# Designing a minibinder for translation initiation factor IF-1

How should a binder cover a surface where oily side chains sit beside charges of both signs? Burying the hydrocarbon is generally favorable, but stripping water from a nearby charge carries a cost. This is the problem posed by a site on bacterial translation initiation factor IF-1, whose strands carry isoleucine, valine and leucine between loops bearing lysine and aspartate.

The target sequence: MKENTIVVDGEVMESLPNTLFKVKIVGSEKVILCYLSGKMRKNYIKILPGDKVNIELTKYDLDRGRIIYRR

The starting design, an 80-residue minibinder: GEEEEEEEEREEERLEVMKAIIRMAIRSPGPNRDLLKFIMDLVEMSGKISARRMRRYRRRIKNGEDAKEVLKEMLEELEQ

The two are predicted to dock like this:
């Protein structure tokens, strides 16, 4: 795990414009705004509501999560 | 003004995300050391719990107390 980050499981609730997503943190009821990692964007990974994802969070920015993997 | 209201809303949102991460850790099979450190740093940076109380929480974890029980107490304090 990278310093100052954690990876949490998420469930995609909603797709938004500009490859943004509302994602629920598994284990809670909290929905956060997330964006695709550059690697996923370059590989044209499609994310749909209902998909299970891994979200990287940094302690310095809780406003947005980074989707780094689609299960 | 509008800028102050937006920042207050963002701060409230960050608090709720912080609580969500703590709840996730409480429900997990056993939060690892890295997750626990992340949570402790996050809560301390938020300023919602005093540095003295944070040192006590960290000490309780280091001394082998049940991490989930310590996190539950922290969460309860954040919700007051």

Every structure and every change in binding described here is computed, and none is measured.

Initially, binder helix 1 lays V17, I21 and M24 across the target's hydrophobic residues, while its R10 and R14 form salt bridges with target D63. Helix 2 sets F38 against target N4, T5, I6, T58 and K59, and pairs D41 with that lysine. Each candidate edits the working design, meaning the best one so far.

## M45R

The helix 2 edit M45R is predicted to diminish binding. Methionine lies against target K59 and Y60, whereas arginine keeps only Y60, perhaps because the lysine repels its positive charge. The starting design stays.

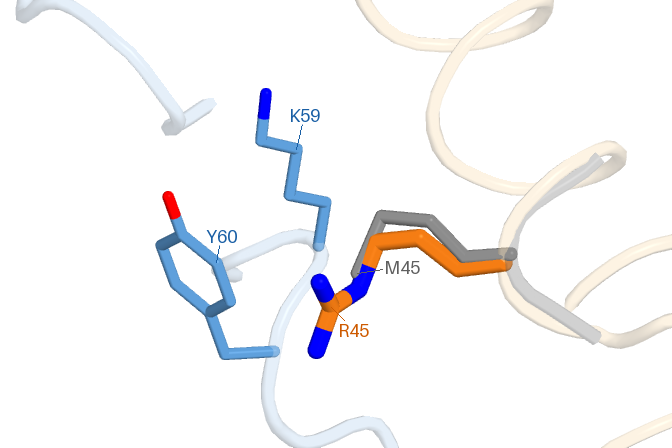
M45R beside target K59 and Y60, with the old side chain in gray, the new one in orange and target residues in blue. Dashes in these pictures mark polar contacts in a single prediction; the discussion ignores those that don't recur across predictions.

## A20I

With A20I in helix 1, predicted affinity rises sharply. Alanine meets only target K30, while isoleucine also reaches S28 in the same loop. The larger hydrocarbon probably covers this loop better, although binder E16, V17 and I21 each give up some contact. This becomes the working design.

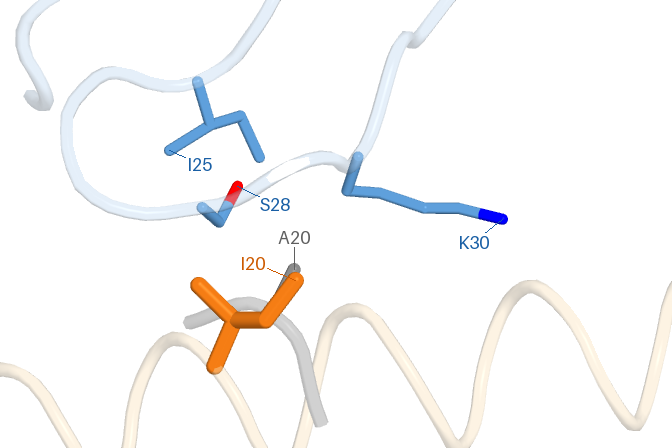
A20I with target I25, S28 and K30.

## E13F, I20R, D34R and F38I

Combining E13F and I20R in helix 1 with D34R and F38I in helix 2 scores far below the working design. The replaced residues touch target K30, S28, M1 and the patch around I6. No reliable binding arrangement emerges, so the loss cannot be traced to a particular contact.

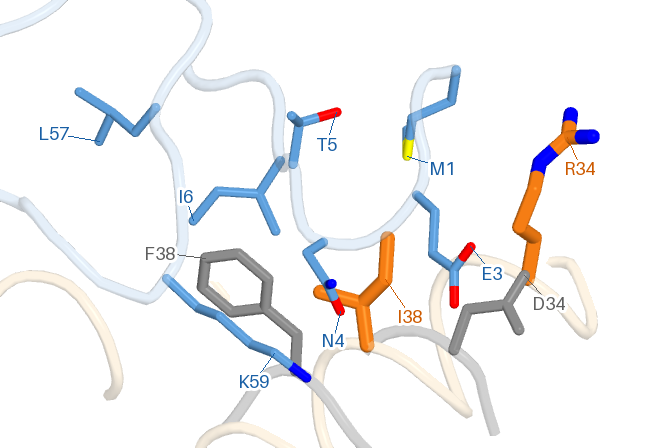
F38I and D34R near target M1, N4, I6 and K59.

## D34P

D34P leaves predicted affinity essentially unchanged. Proline touches target M1 just as aspartate does. It often disrupts helices, but may be tolerated here because it sits near the beginning of helix 2. The edit is not kept.

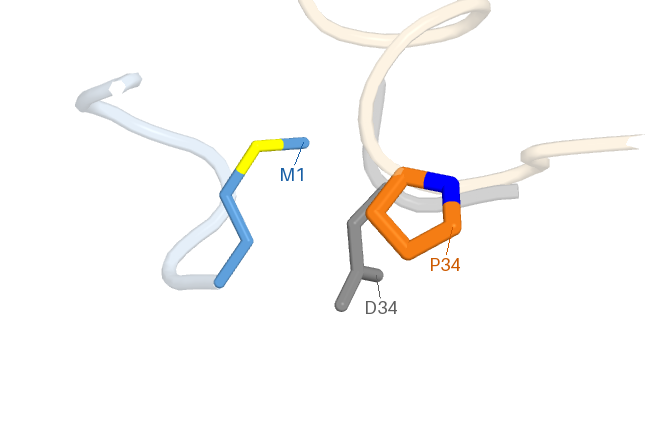
D34P next to target M1.

## F38R

F38R comes out far behind in the prediction. Arginine retains target I6 and forms a hydrogen bond to the T5 backbone, but loses the ring's contacts with N4, T58 and K59. The new bond seems poor compensation for a broad nonpolar face.

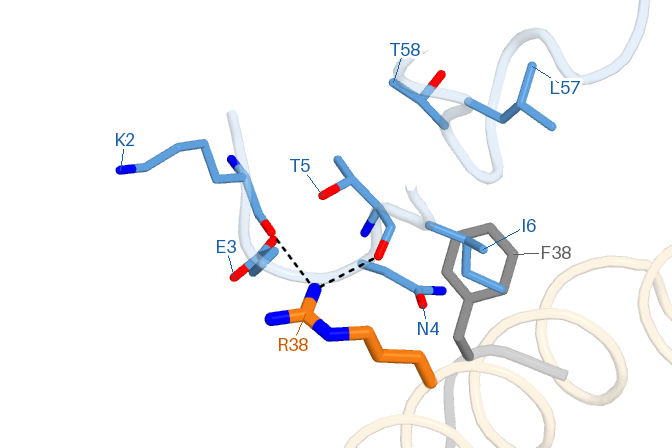
F38R among target N4, T5, I6 and T58.

## E13T

In helix 1, E13T is predicted to boost binding. Threonine gives up glutamate's salt bridge to target K30, yet still touches that lysine and now meets D63. Binder R10 also gains a salt bridge to target D61. Removing a negative charge near these aspartates may help the helix settle against their loop. T13 joins the working design.

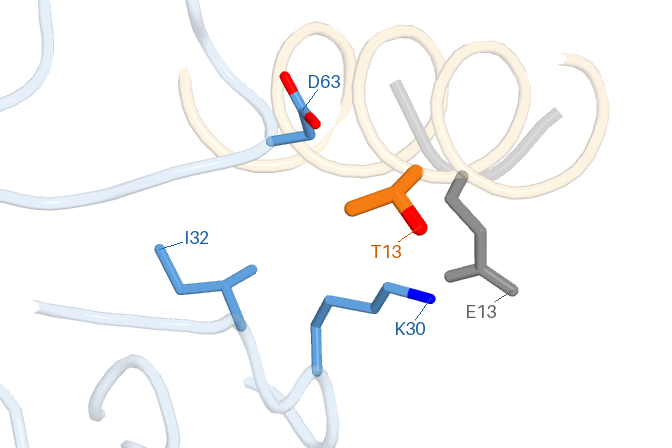
E13T with target K30, I32 and D63.

## F38T

Predicted affinity falls steeply with F38T. Threonine reaches target N4 and I6 but not T5 or K59, and the bridge from binder R10 to target D61 disappears. With both a small polar residue and a long charged one faring badly, the ring's shape and hydrophobic area probably matter.

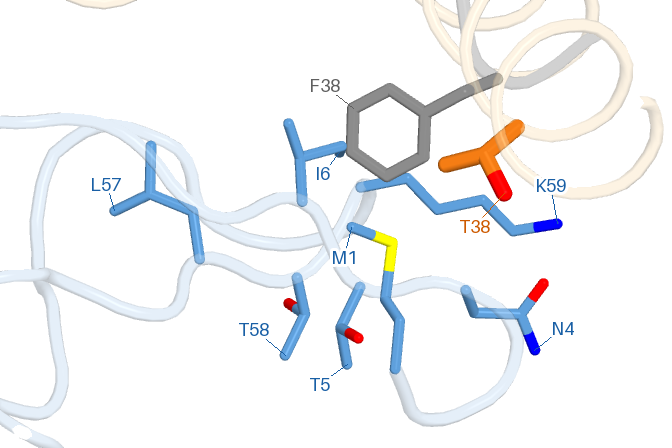
F38T beside target N4, T5, I6 and K59.

## R10K, I20E, D34L and F38I

The candidate carrying R10K, I20E, D34L and F38I is far inferior by the score. Binder K10 lacks arginine's bridges to target D61 and D63, and binder E20 trades target S28 and K30 for G27. In helix 2, L34 meets target M1 and E3, while I38 keeps only N4 and I6. Any of these shifts could contribute.

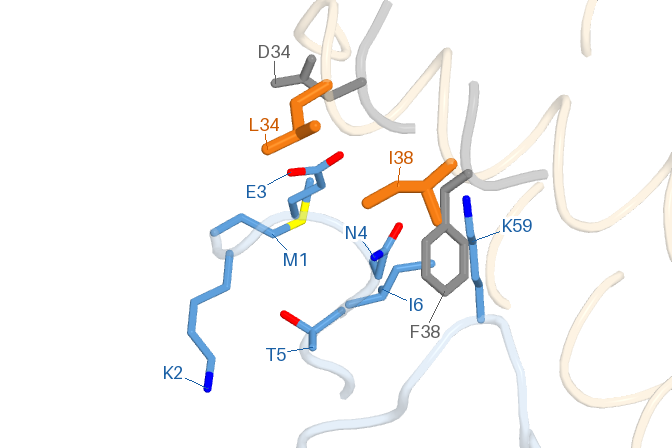
F38I and D34L with target M1, E3, N4 and I6.

## G30E, D34K, L35A and M45R

Together, G30E, D34K, L35A and M45R score below the working design. Binder loop position 30 makes no lasting contact in either form, and helix 2 positions 34 and 35 only graze the target. R45 again loses target K59, echoing the single edit, though the others may share responsibility.

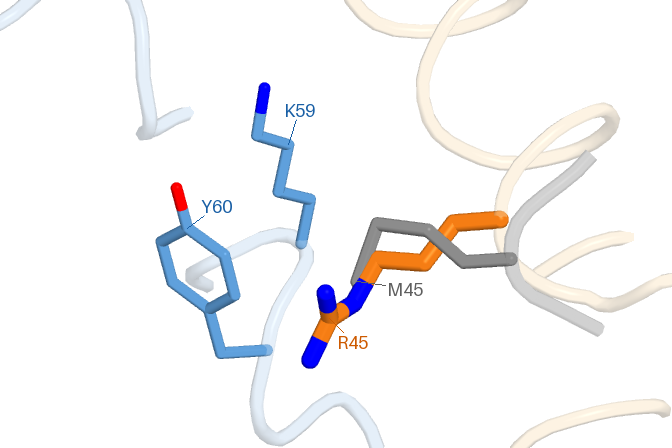
M45R alongside target K59 and Y60.

## I20N

With I20N, predicted affinity falls. Asparagine makes a hydrogen bond to the backbone of target V26 and touches G27 and S28, but lets go of K30. Binder V17 also loses target I25. Hydrocarbon resting along the lysine's carbon chain appears more useful here than a polar bond.

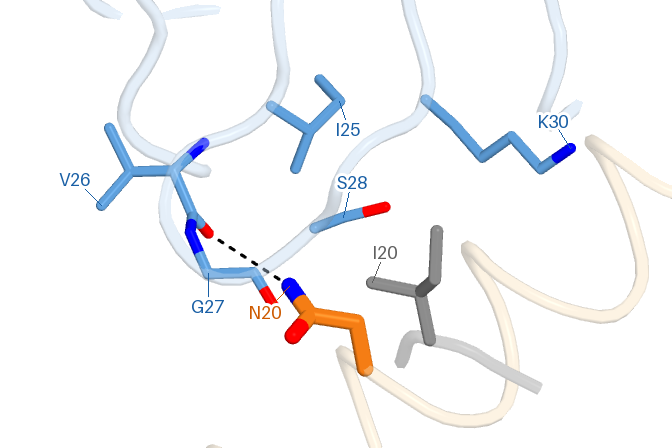
I20N beside target V26, G27, S28 and K30.

## T13Q, F38Q, L42W and M45E

A candidate with T13Q, F38Q, L42W and M45E comes out far behind in the prediction. In the working design, the three helix 2 residues all lean on target K59, while T13 meets target K30 and D63. The edited binder has no dependable placement, so its contacts offer no explanation. Losing the F38 ring is one plausible cause, and crowding by tryptophan is another.

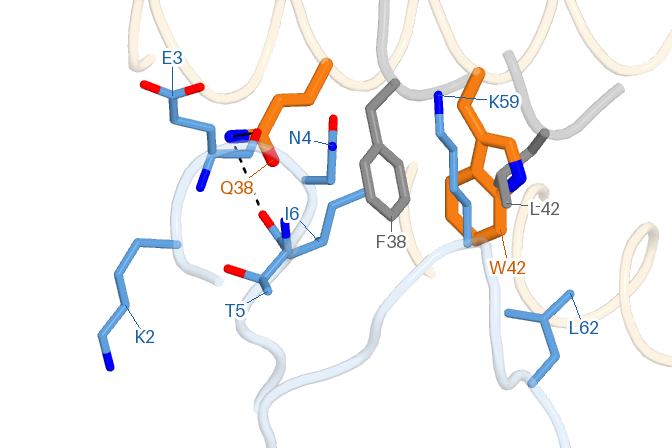
F38Q and L42W near target N4, I6, K59 and L62.

## M24Y

M24Y, in helix 1, is inferior by the score. Methionine brushes target V8, I25 and V26, whereas tyrosine finds no consistent partner. A flexible chain may fit this nonpolar edge better than a rigid ring, although such light contacts explain little.

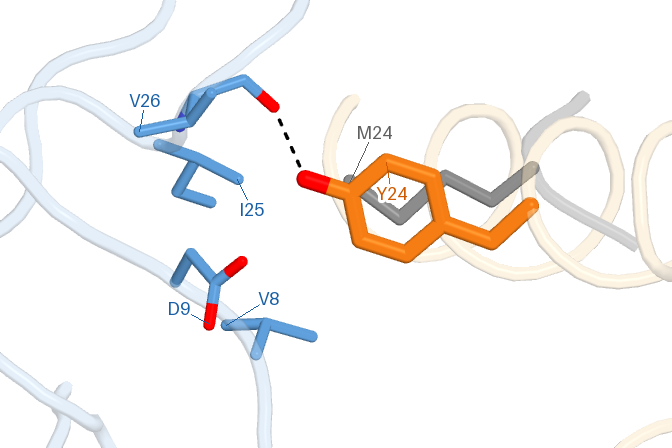
M24Y beside target V8, I25 and V26.

## T13E, V17I, D34Q and K62R

The set T13E, V17I, D34Q and K62R is predicted to diminish binding. Glutamate restores the salt bridge to target K30 but leaves D63, and binder R10 loses its bridge to target D61, reversing the changes seen with E13T. Binder I17 keeps target L62 while exchanging I25 for K30 and I32. Q34 only skims the target, and binder position 62, in helix 3, has no regular partner before or after. The returning negative charge is a reasonable suspect, but this candidate does not isolate it.

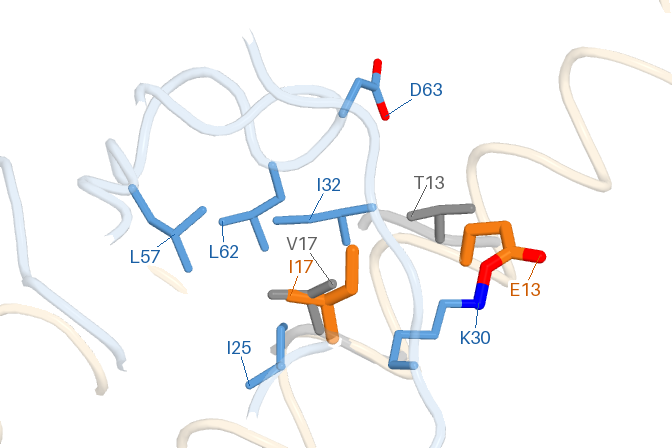
V17I and T13E with target I25, K30, I32, L62 and D63.

## I21L, D34K, L42A and M45L

Making I21L, D34K, L42A and M45L together gives a candidate that is superior by the score. In helix 1, position 21 shifts from target I6 and L62 to L57, and binder M18 picks up L62. In helix 2, K34 and its neighbor L35 now rest on target I6. The small A42 keeps target K59 but loses L62, while L45 preserves methionine's contacts with K59 and Y60.

The nonpolar surfaces may mesh better after this rearrangement, though no single edit can take the credit. All four enter the working design.

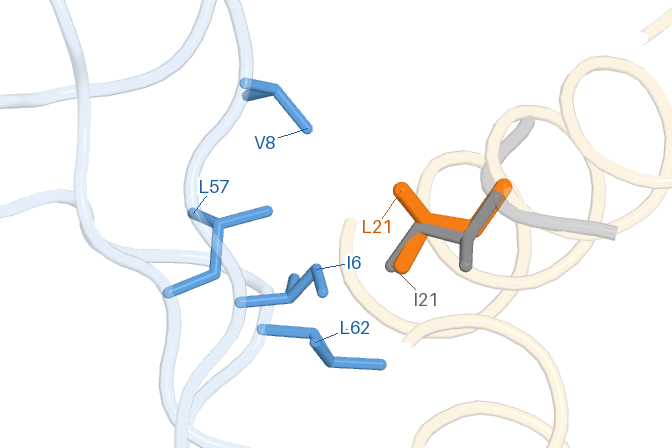
I21L among target I6, V8, L57 and L62.

## R14E

The helix 1 charge reversal R14E scores about level with the working design. Glutamate loses arginine's salt bridge to target D63 and brings a negative charge close to both D61 and D63, while binder R10 loses its bridge to D61. A new hydrogen bond to the backbone of target L62 may offset some of this, but the contacts do not fully explain the tolerance. R14 stays.

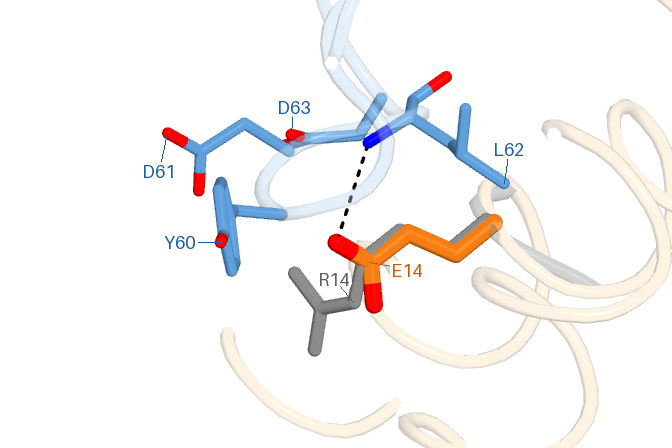
R14E next to target D61, L62 and D63.

## L21R

Predicted affinity falls sharply with L21R. Leucine sits against target L57, whereas the arginine version cannot be placed on the target with any certainty. A likely reason is that this hydrophobic patch cannot accommodate a long side chain whose charge needs water or an acidic partner.

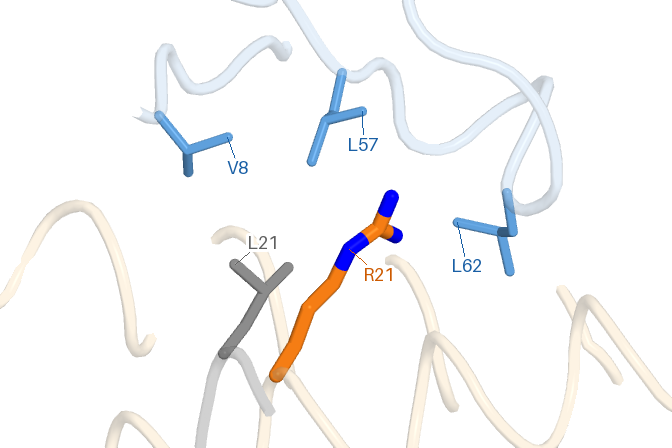
L21R near target V8, L57 and L62.

## V17Y, M18S, L21G and K34E

With V17Y, M18S, L21G and K34E, the candidate scores far below the working design. The original side chains cover target I25, L62, L57 and I6, and no trustworthy complex emerges without them. Serine and glycine remove hydrocarbon, glycine can loosen a helix, and tyrosine may be too bulky, but these possible causes cannot be separated.

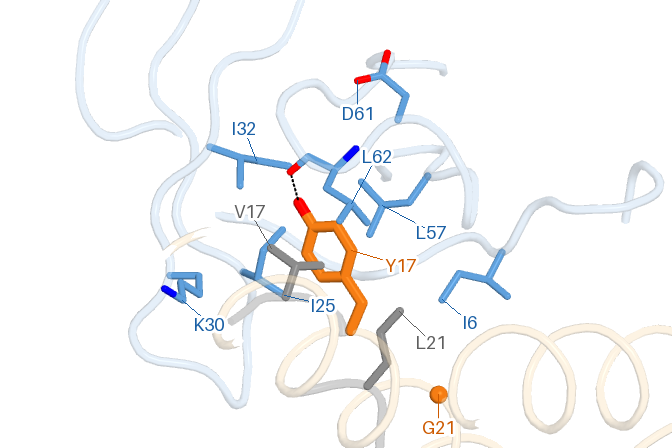
V17Y and L21G with target I6, I25, L57 and L62.

## The final design

The best design carries E13T, A20I, I21L, D34K, L42A and M45L. It comes out far ahead of the start in the prediction, and its interface is modelled with confidence.

The final sequence: GEEEEEEEEREETRLEVMKILIRMAIRSPGPNRKLLKFIMDAVELSGKISARRMRRYRRRIKNGEDAKEVLKEMLEELEQ

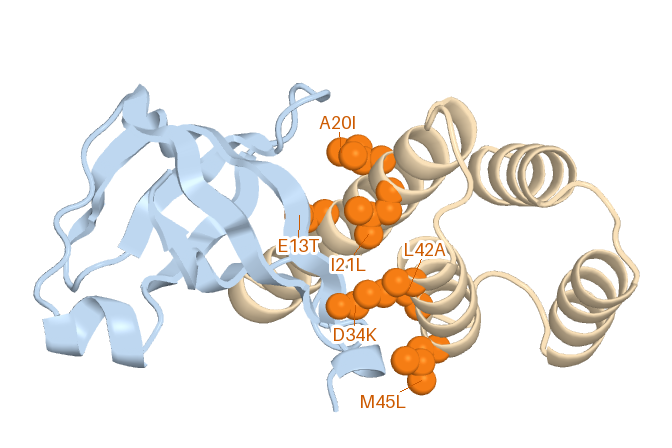
The whole final complex, with the target in pale blue, the binder in pale orange and side chains that differ from the start as orange spheres.

## What this target wants from a binder

The predictions favor a nonpolar center shared between two helices. Binder F38 spans target N4, T5, I6, L57, T58, K59 and L62 in the final complex, and every candidate that replaces it falls far behind. Position 20 does best with isoleucine against target S28 and K30, and position 21 suits an aliphatic side chain such as leucine on target L57. Binder V17 and M18 extend this surface over target I25 and L62, while methionine or leucine at position 45 covers target K59 and Y60.

Around that center, the favored design pairs binder R10 with target D61 and D63, and binder D41 with target K59. At position 13, neutral threonine is preferred to glutamate even at the cost of a salt bridge. Positions 14 and 34 appear more forgiving.

The predictions argue against arginine at binder positions 21, 38 and 45, polar replacements at 20 and 38, and tyrosine at 24. At positions 20 and 38 in particular, they favor keeping hydrophobic contact over trading it for a new hydrogen bond.